The target here is a DUF4142 domain-containing protein from Blastopirellula marina, and the binder is an 87-residue helical minibinder.

Target: MLSIRSLTGLALSAILLVTMSGCGPSPGAEYAVKTLEITHRIPGSVQGWGMVLDPWFKGGQVNLEDLARTKTMGNESMKQIRDAVYAVEVPSDPKAKEFAELVQGYCDWQVETFIGTLNEVSELAEQENPASLPTLQKASALLQPLEDAEQEWVKKINAQAKKLGLQVK
Starting binder: MTVVERIRALVERFVADPESEAAEFDREVREILAEGEPDDEVLAELREELDEAGDNEAQLYYAYAIRLLRAELRRQRRRGGGGRRRR

Predicted complex (target, then binder):
């Protein structure tokens, strides 16, 4: 991530579109609304972490104490968000099951890939503070695929939400 | 050319050349900073250049140049006192 927007904003704009409860009371639509509201916690879980890393990406130093704290908080918060999504009972309706696979998979990707990448970038910052150019290039390359990958998750989730009757913007 | 103008030209050259190497960029930035006697105004200008760069690669080159500039400004403060910080 080469700007604070990329580090902290990947999930913000993509998921807000499905918070609307424009559908009837079907169990599938209710499941989708409930789980998507939980995913709205994702941007906040890493906002502090991204803000702490931002000076490092801009040629300055990272505060290592703040990095350790925000990294721990981000890892724990994202796992809690995934656990909360998995805790919601999946309705028997096939469209709801398909949606559940998508929203659960998105949370798995957040914990395993997105957070994993931020952990790796944080290790680079801990090793070179401030960074050499090759290290900044490596960190950028690690972050580069995350935006497109998240947009693909959101695209699939929004499409399935529409099949459940939710209004998606 | 000013320090900022020389660094901008260097970034543009390195972004345009896919075979460019980090060590070469490092050497050329250090030369520019050694010749130019930079100050805090140069730092502010380079930060603006970084924020306005539309290309991720350009942003990385500016970020690194900023790192080297900050180190140079710290060295100036230790050796000379306030004279170098004035225009």
């Amino acid at each position: 991530m080469l700007s604070i927007r990329s580090l902290t904003g990947l999930a913000l704009s993509a998921i807000l579109l499905v918070t609307m409860s424009g559908c009837g009371p079907s169990p599938g639509a209710e499941y989708a609304v409930k789980t998507l509201e939980i995913t709205h916690r994702i941007p906040g879980s890493v906002q502090g972490w991204g803000m702490v890393l931002d000076p490092w990406f801009k040629g300055g130093q990272v505060n290592l104490e703040d990095l350790a704290r925000t990294k721990t908080m981000g890892n724990e918060s994202m796992k809690q968000i995934r656990d909360a999504v998995y805790a919601v009972e999946v309705p028997s309706d096939p469209k709801a099951k398909e949606f559940a696979e998508l929203v659960q998979g998105y949370c798995d990707w957040q914990v395993e890939t997105f957070i994993g990448t931020l952990n790796e970038v944080s290790e680079l910052a801990e090793q070179e503070n401030p960074a050499s150019l090759p290290t900044l290039q490596k960190a950028s390359a690690l972050l580069q695929p995350l935006e497109d990958a998240e947009q693909e998750w959101v695209k699939k989730i929004n499409a399935q939400a529409k099949k459940l009757g939710l209004q998606v913007k | 050319m000013t320090v900022v103008e020389r660094i901008r030209a260097l970034v543009e050259r390195f972004v345009a050349d896919p075979e460019s190497e980090a060590a070469e960029f490092d050497r050329e930035v250090r030369e520019i900073l050694a010749e130019g006697e930079p100050d805090d105004e140069v730092l502010a200008e380079l930060r603006e250049e970084l924020d306005e760069a539309g290309d991720n690669e350009a942003q990385l080159y500016y970020a690194y140049a900023i790192r080297l500039l900050r180190a140079e400004l710290r060295r100036q403060r230790r050796r000379g006192g306030g004279g170098r910080r004035r225009r």

The target's site combines helix and loop. F57 and K58 lie in one helix, with G59 and G60 in the loop after it; L133, P134, L136, Q137 and S140 lie in another, just after the loop residues P130, A131 and S132. The loop residues M1 and L2 complete it. Much of this surface is greasy or flat, with K58 supplying a positive charge. All structures here are modelled, and every effect on binding comes from a computed score of the interface, not from an experiment.

The first step is N56T, on the binder's helix 4. Summary for N56T: a large predicted improvement. The starting binder has no reliable placement on the target, so N56 has no contacts to compare. With T56 a placement emerges, although T56 itself only grazes the target's S140. That light touch doesn't explain so large a gain. T56 is carried forward into the template.

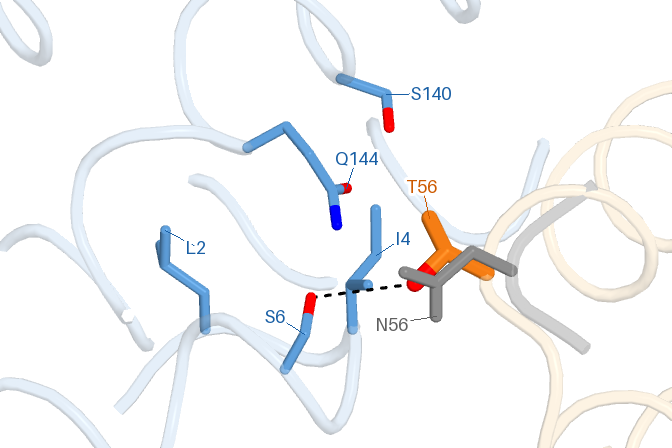
N56T, with the old side chain in gray, the new one in orange and the target's L2, I4, S6, S140 and Q144 in blue. Dashes in these pictures mark polar contacts in a single prediction; the text goes by what most predictions agree on, which may be fewer bonds.

The next step is Y64R, also on helix 4. Honestly, the Y64R mutant looks like a large step backward in the prediction. In the template, Y64 lies against the target's S132 and L133; with R64 the model no longer places the binder reliably. A likely reason is that a charged side chain is a poor substitute for an aromatic ring beside a leucine. The template keeps Y64.

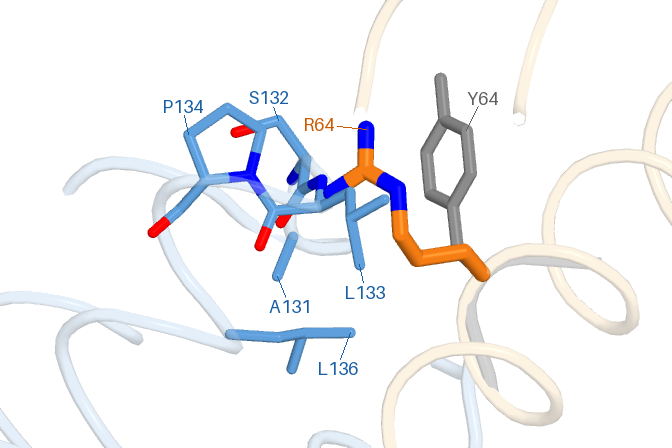
Y64R, laid onto the earlier design's pose, with the target's A131, S132, L133, P134 and L136.

F25L moves to helix 2. F25L is, by prediction, a heavy loss for binding. F25 packs against the target's L133, and with L25 the reliable placement disappears. Leucine is still hydrophobic, so the missing aromatic ring is probably what matters. F25 stays.

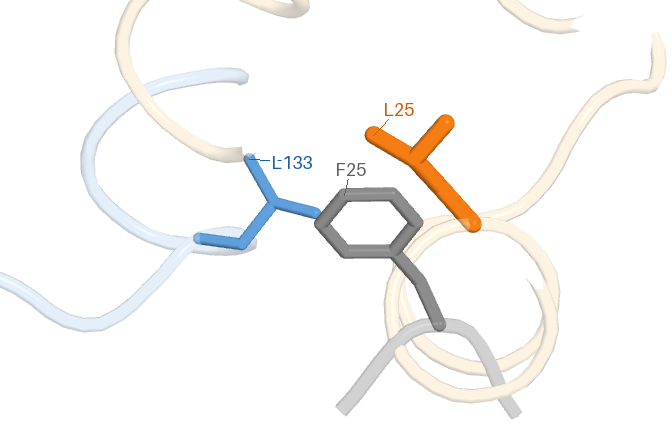
F25L beside the target's L133.

Y61V returns to helix 4. Y61V / the target: strongly unfavorable, as predicted. Y61 also rests on the target's L133, and V61 leaves the binder without a dependable pose. Valine is much smaller and has no ring, so it probably covers less of that leucine. Y61 stays.

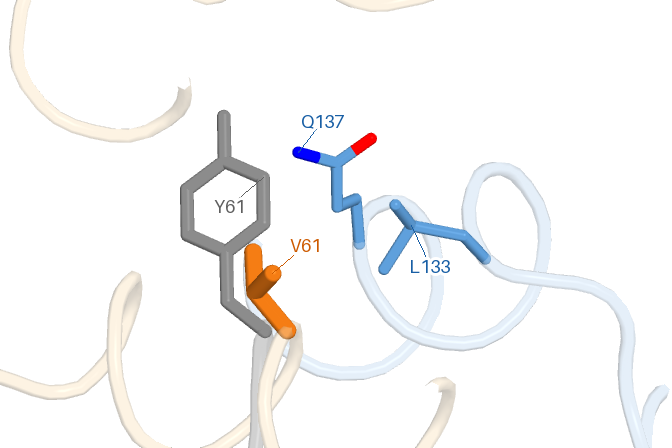
Y61V with the target's L133 and Q137.

T56F revisits the position changed first. Applied to this binder, T56F is predicted to be severely detrimental to binding the target. T56 makes only a slight contact with the target's S140, and F56 yields no trustworthy placement. The ring may simply be too bulky here. T56 remains in the template.

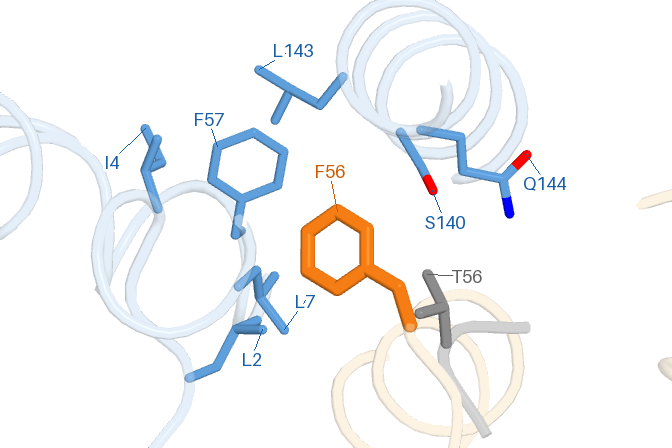
T56F with the target's L2, I4, L7, F57, S140, L143 and Q144.

R47L+E52G makes two replacements on helix 3. Summary for R47L+E52G: a plain predicted improvement. Neither R47 nor E52 holds a lasting contact in the template. L47 now packs against the target's K58, while G52 still touches nothing steadily; elsewhere, the binder's I66 settles on the target's G59. The uncharged leucine may sit more easily beside a lysine than arginine does, but the two replacements aren't separated, so neither earns the credit alone. Both are carried forward.

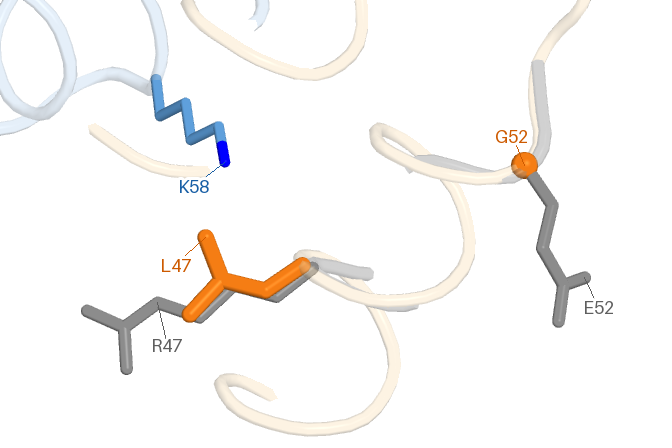
R47L+E52G near the target's K58.

R67S is on helix 4. Honestly, the R67S mutant looks like a clear improvement in the prediction. R67 packs on the target's G59, P130 and A131, and its side chain hydrogen-bonds to the backbone of A131. S67 keeps only the packing on G59 and P130. The gain therefore comes despite lost contacts, perhaps because a small, uncharged side chain crowds this surface less. S67 joins the template.

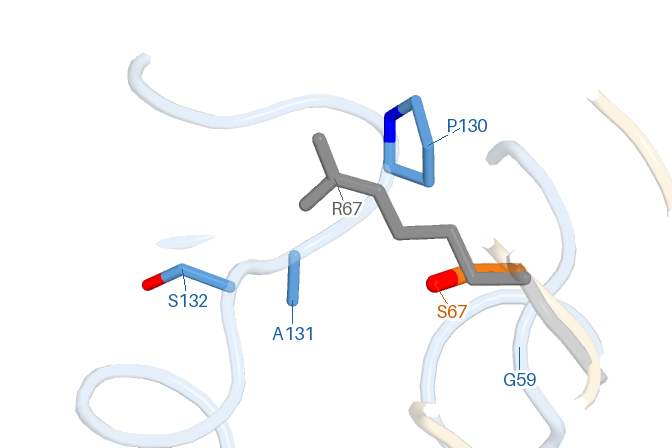
R67S with the target's G59, P130, A131 and S132.

L50Q is on helix 3. L50Q is predicted to be binding-neutral. L50 packs on the target's K58; Q50 does too, and its side chain adds a hydrogen bond to the backbone of F57. The binder's R70 also gains a hydrogen bond to the backbone of G59, but its D51 loses a salt bridge with K58. These gains and losses plausibly cancel. The template keeps L50.

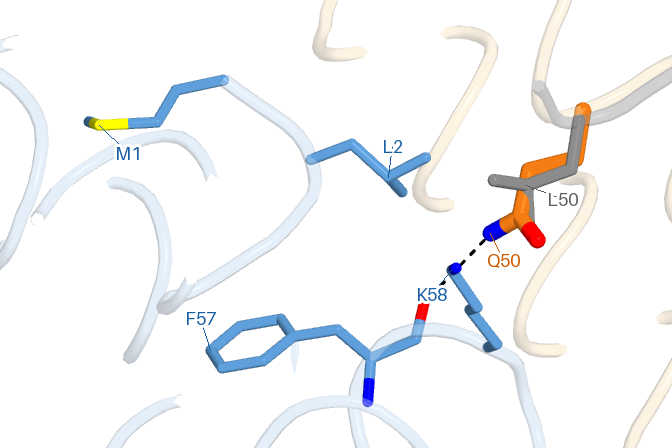
L50Q with the target's M1, L2, F57 and K58.

S67M tests a longer, greasier side chain on helix 4. S67M / the target: unfavorable, by a plain margin in the prediction. M67 packs on the target's G59 and P130 just as S67 does, but the binder's T56 loses its packing on the target's M1. Methionine's extra bulk may be what the site tolerates poorly. S67 stays.

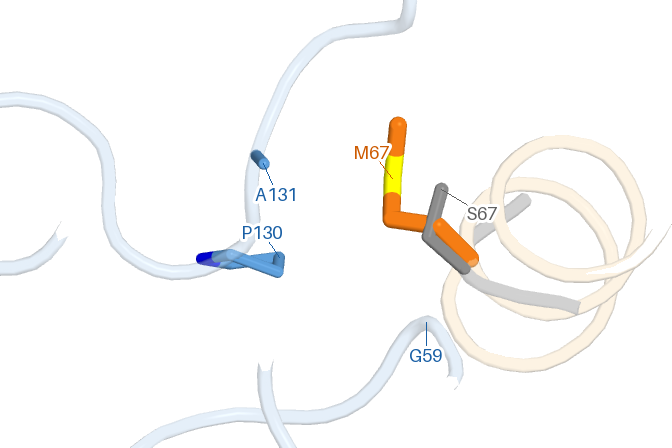
S67M with the target's G59, P130 and A131.

L50D puts an acid on helix 3. Applied to this binder, L50D is predicted to be strongly detrimental to binding the target. D50 gives up L50's packing on the target's K58 and forms a salt bridge with the target's R5 instead. Two other contacts vanish: T56 on M1 and S67 on P130. The new charge pair apparently doesn't repay the lost packing. L50 stays.

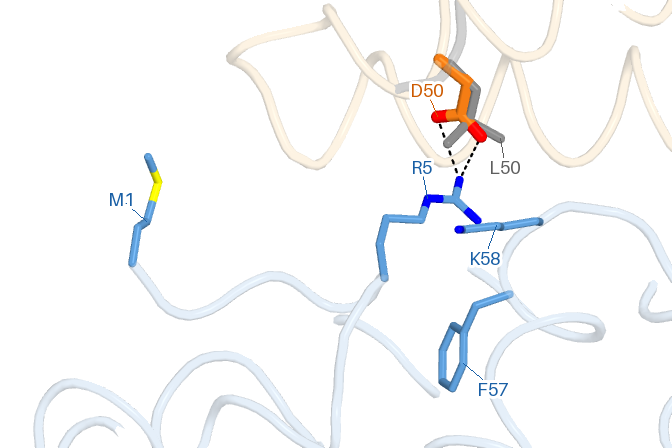
L50D with the target's M1, R5, F57 and K58.

I66H is on helix 4. Summary for I66H: a large predicted setback. I66 packs on the target's G59, whereas the side chain of H66 hydrogen-bonds to the backbone of K58. T56 also loses M1, and S67 loses P130. A polar ring seems a poor trade for a greasy side chain here, even with a hydrogen bond. I66 stays.

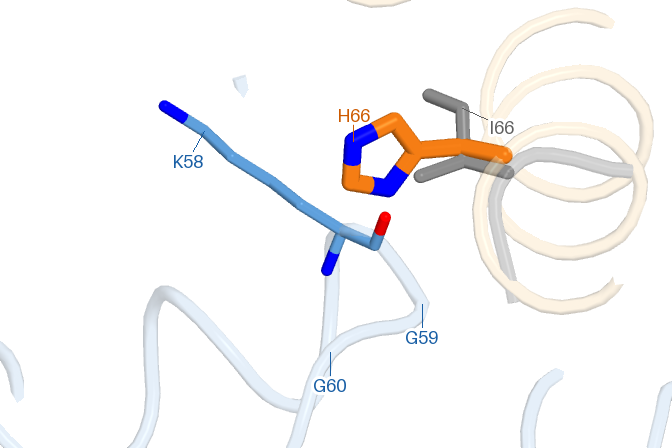
I66H with the target's K58, G59 and G60.

D55E+Q59M pairs a loop position with one on helix 4. Honestly, the D55E+Q59M mutant looks like a wash in the prediction. D55 and Q59 each only brush the target's M1. E55 makes no lasting contact, and M59 shifts to a light touch on L2. The binder also loses T56's packing on M1 and R70's on G60, so the contacts don't explain why the result holds level. The template keeps D55 and Q59.

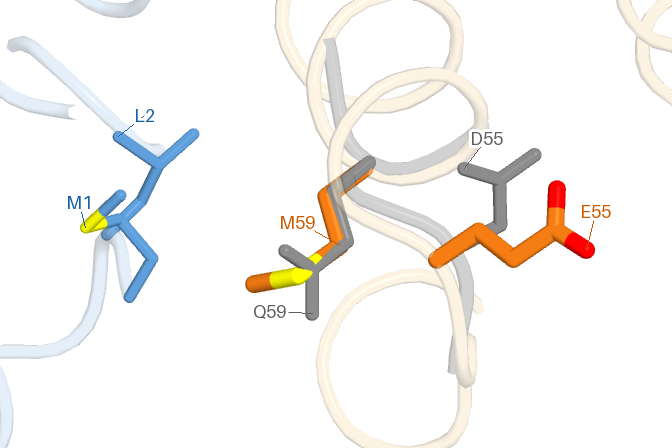
D55E+Q59M with the target's M1 and L2.

T56N+S67R changes two helix 4 positions, restoring the residue the starting binder has at each. T56N+S67R is, by prediction, a severe loss for binding. N56 trades T56's packing on the target's M1 for a hydrogen bond to S140. R67 keeps G59 and P130, adds A131, and its side chain hydrogen-bonds to the backbone of P130 and A131. More polar contacts don't rescue the design, perhaps because a large charged residue suits this surface badly, but the pair can't be divided into separate effects. T56 and S67 stay.

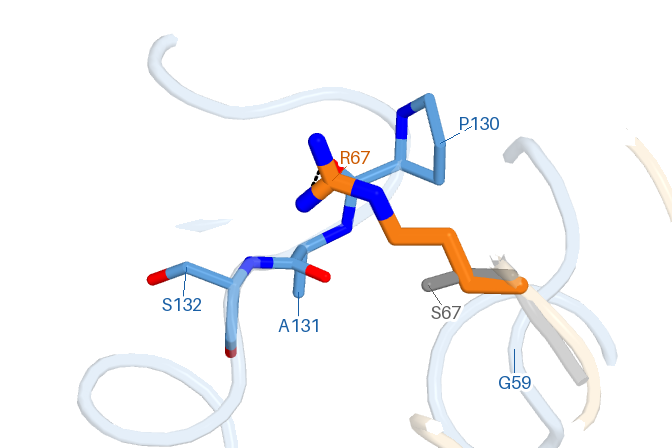
The S67R part of T56N+S67R, with the target's G59, P130, A131 and S132.

I66Y places a large aromatic on helix 4. I66Y / the target: strongly unfavorable, as predicted. I66's packing on the target's G59 gives way to a model with no dependable placement. Tyrosine is probably too big for this spot. I66 stays.

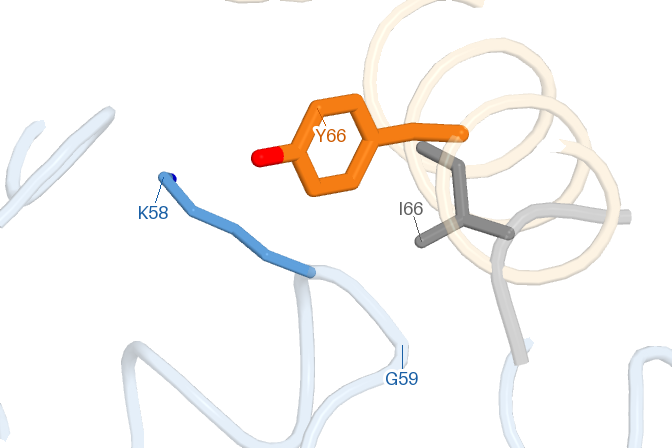
I66Y with the target's K58 and G59.

Y64I+I66N makes two replacements on helix 4. Applied to this binder, Y64I+I66N is predicted to be plainly detrimental to binding the target. I64 still packs on the target's S132 and L133, as Y64 does. N66 swaps packing on G59 for a side-chain hydrogen bond to the backbone of K58. The binder's E57 gains a hydrogen bond to Q137, but F25 loses L133, L60 loses S140 and S67 loses P130. The lost greasy packing at 66 may contribute, though the two effects aren't separated. Y64 and I66 stay.

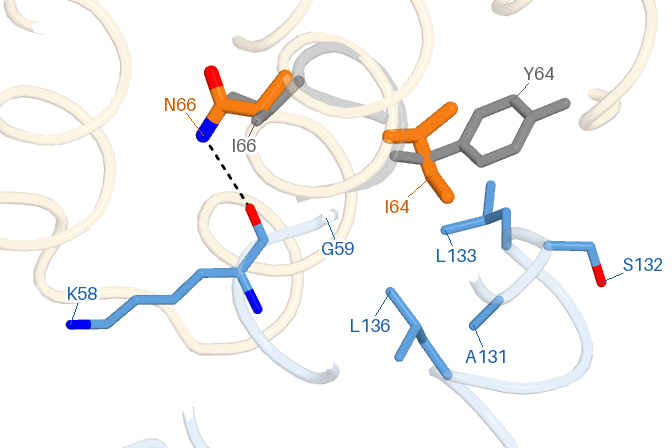
Y64I+I66N with the target's K58, G59, A131, S132, L133 and L136.

A63P is on helix 4. Summary for A63P: a large predicted setback. A63 packs on the target's K58, and with P63 the reliable placement is gone. Proline disrupts helices, so the likely damage is to the helix that carries much of the interface. A63 stays.

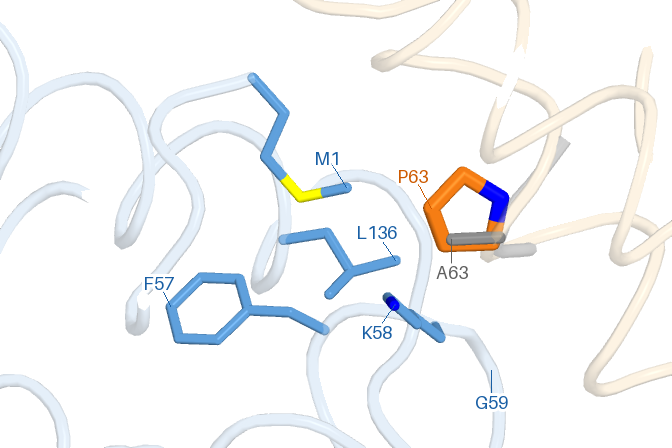
A63P, laid onto the earlier design's pose, with the target's M1, F57, K58, G59 and L136.

L50V trims the side chain on helix 3. Honestly, the L50V mutant looks like a plain step backward in the prediction. L50 packs on the target's K58; V50 only skims it. The shorter side chain probably reaches too little of the lysine. L50 stays.

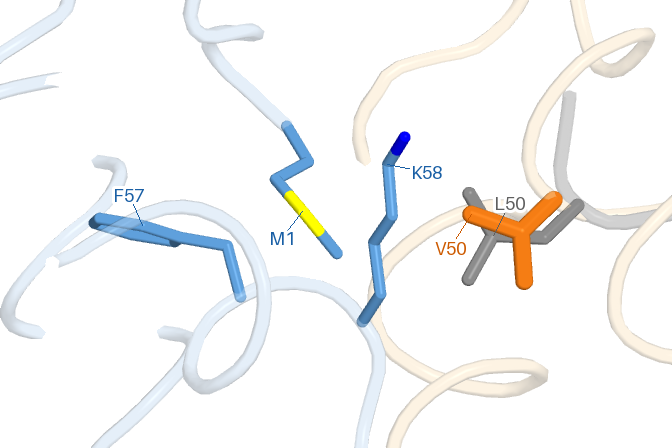
L50V with the target's M1, F57 and K58.

F25K+Y61F changes helices 2 and 4 together. F25K+Y61F is, by prediction, a severe loss for binding. F25 and Y61 both pack on the target's L133, while K25 and F61 scarcely reach it. A22 loses L133 and P134, and T56 loses M1; E57's new hydrogen bond to Q137 doesn't compensate. A charged lysine is a poor match for a leucine, but how much Y61F adds is unknown. F25 and Y61 stay.

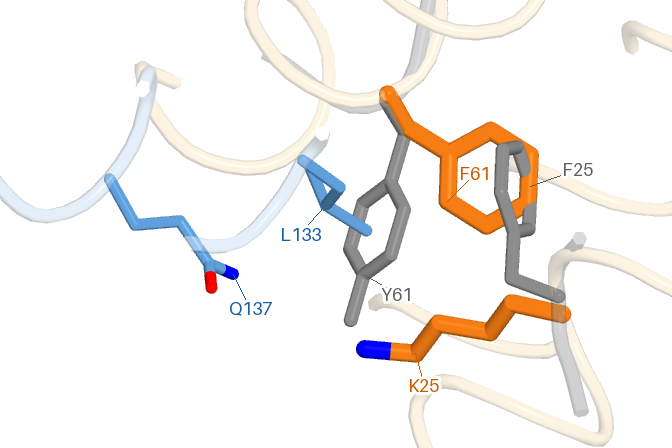
F25K+Y61F with the target's L133 and Q137.

The overall best is therefore the template set by R67S, carrying N56T, R47L, E52G and R67S. It is predicted to be far better than the starting binder, with a confidently modelled interface.

Final binder: MTVVERIRALVERFVADPESEAAEFDREVREILAEGEPDDEVLAELLEELDGAGDTEAQLYYAYAISLLRAELRRQRRRGGGGRRRR

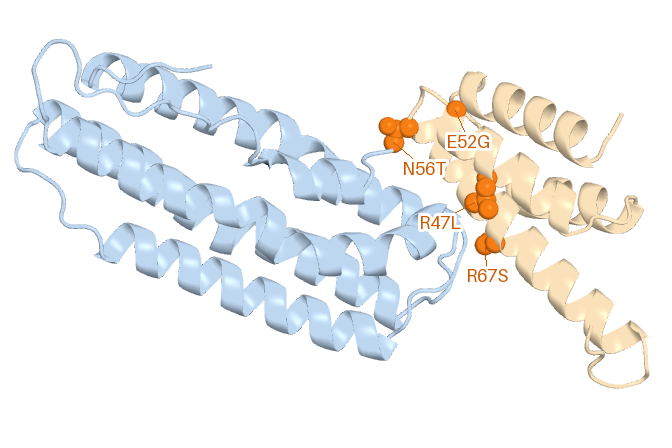
The whole final complex, target in pale blue and binder in pale orange, with the side chains that differ from the start as orange spheres.

What the predictions favor is a greasy, closely fitted helical face. Around the target's L133, they want aromatic rings at F25 and Y61: L25 and V61 each fail badly alone. Y64 belongs to the same patch and doesn't tolerate arginine; isoleucine keeps its contacts, but was tried only alongside I66N. A22 adds packing on L133 and P134, and L60 covers L136, Q137 and S140, though neither was varied.

Beside K58, position 50 needs reach: leucine serves well, glutamine about equally, valine less well and aspartate very poorly. D51 supplies the salt bridge to K58, and A63 should stay compatible with a helix, which rules out proline. L47 arrives with a favorable pair, but its packing on K58 isn't among the final design's main contacts, so its own value remains unclear.

Near G59 and P130, the predictions favor a medium-sized greasy residue at 66, not histidine or tyrosine, and a small one at 67, where serine outdoes both arginine and methionine. At 56, threonine suits the space by M1, while phenylalanine looks too large. The broader caution is that an added hydrogen bond or salt bridge is no bargain here if it costs the packing around it.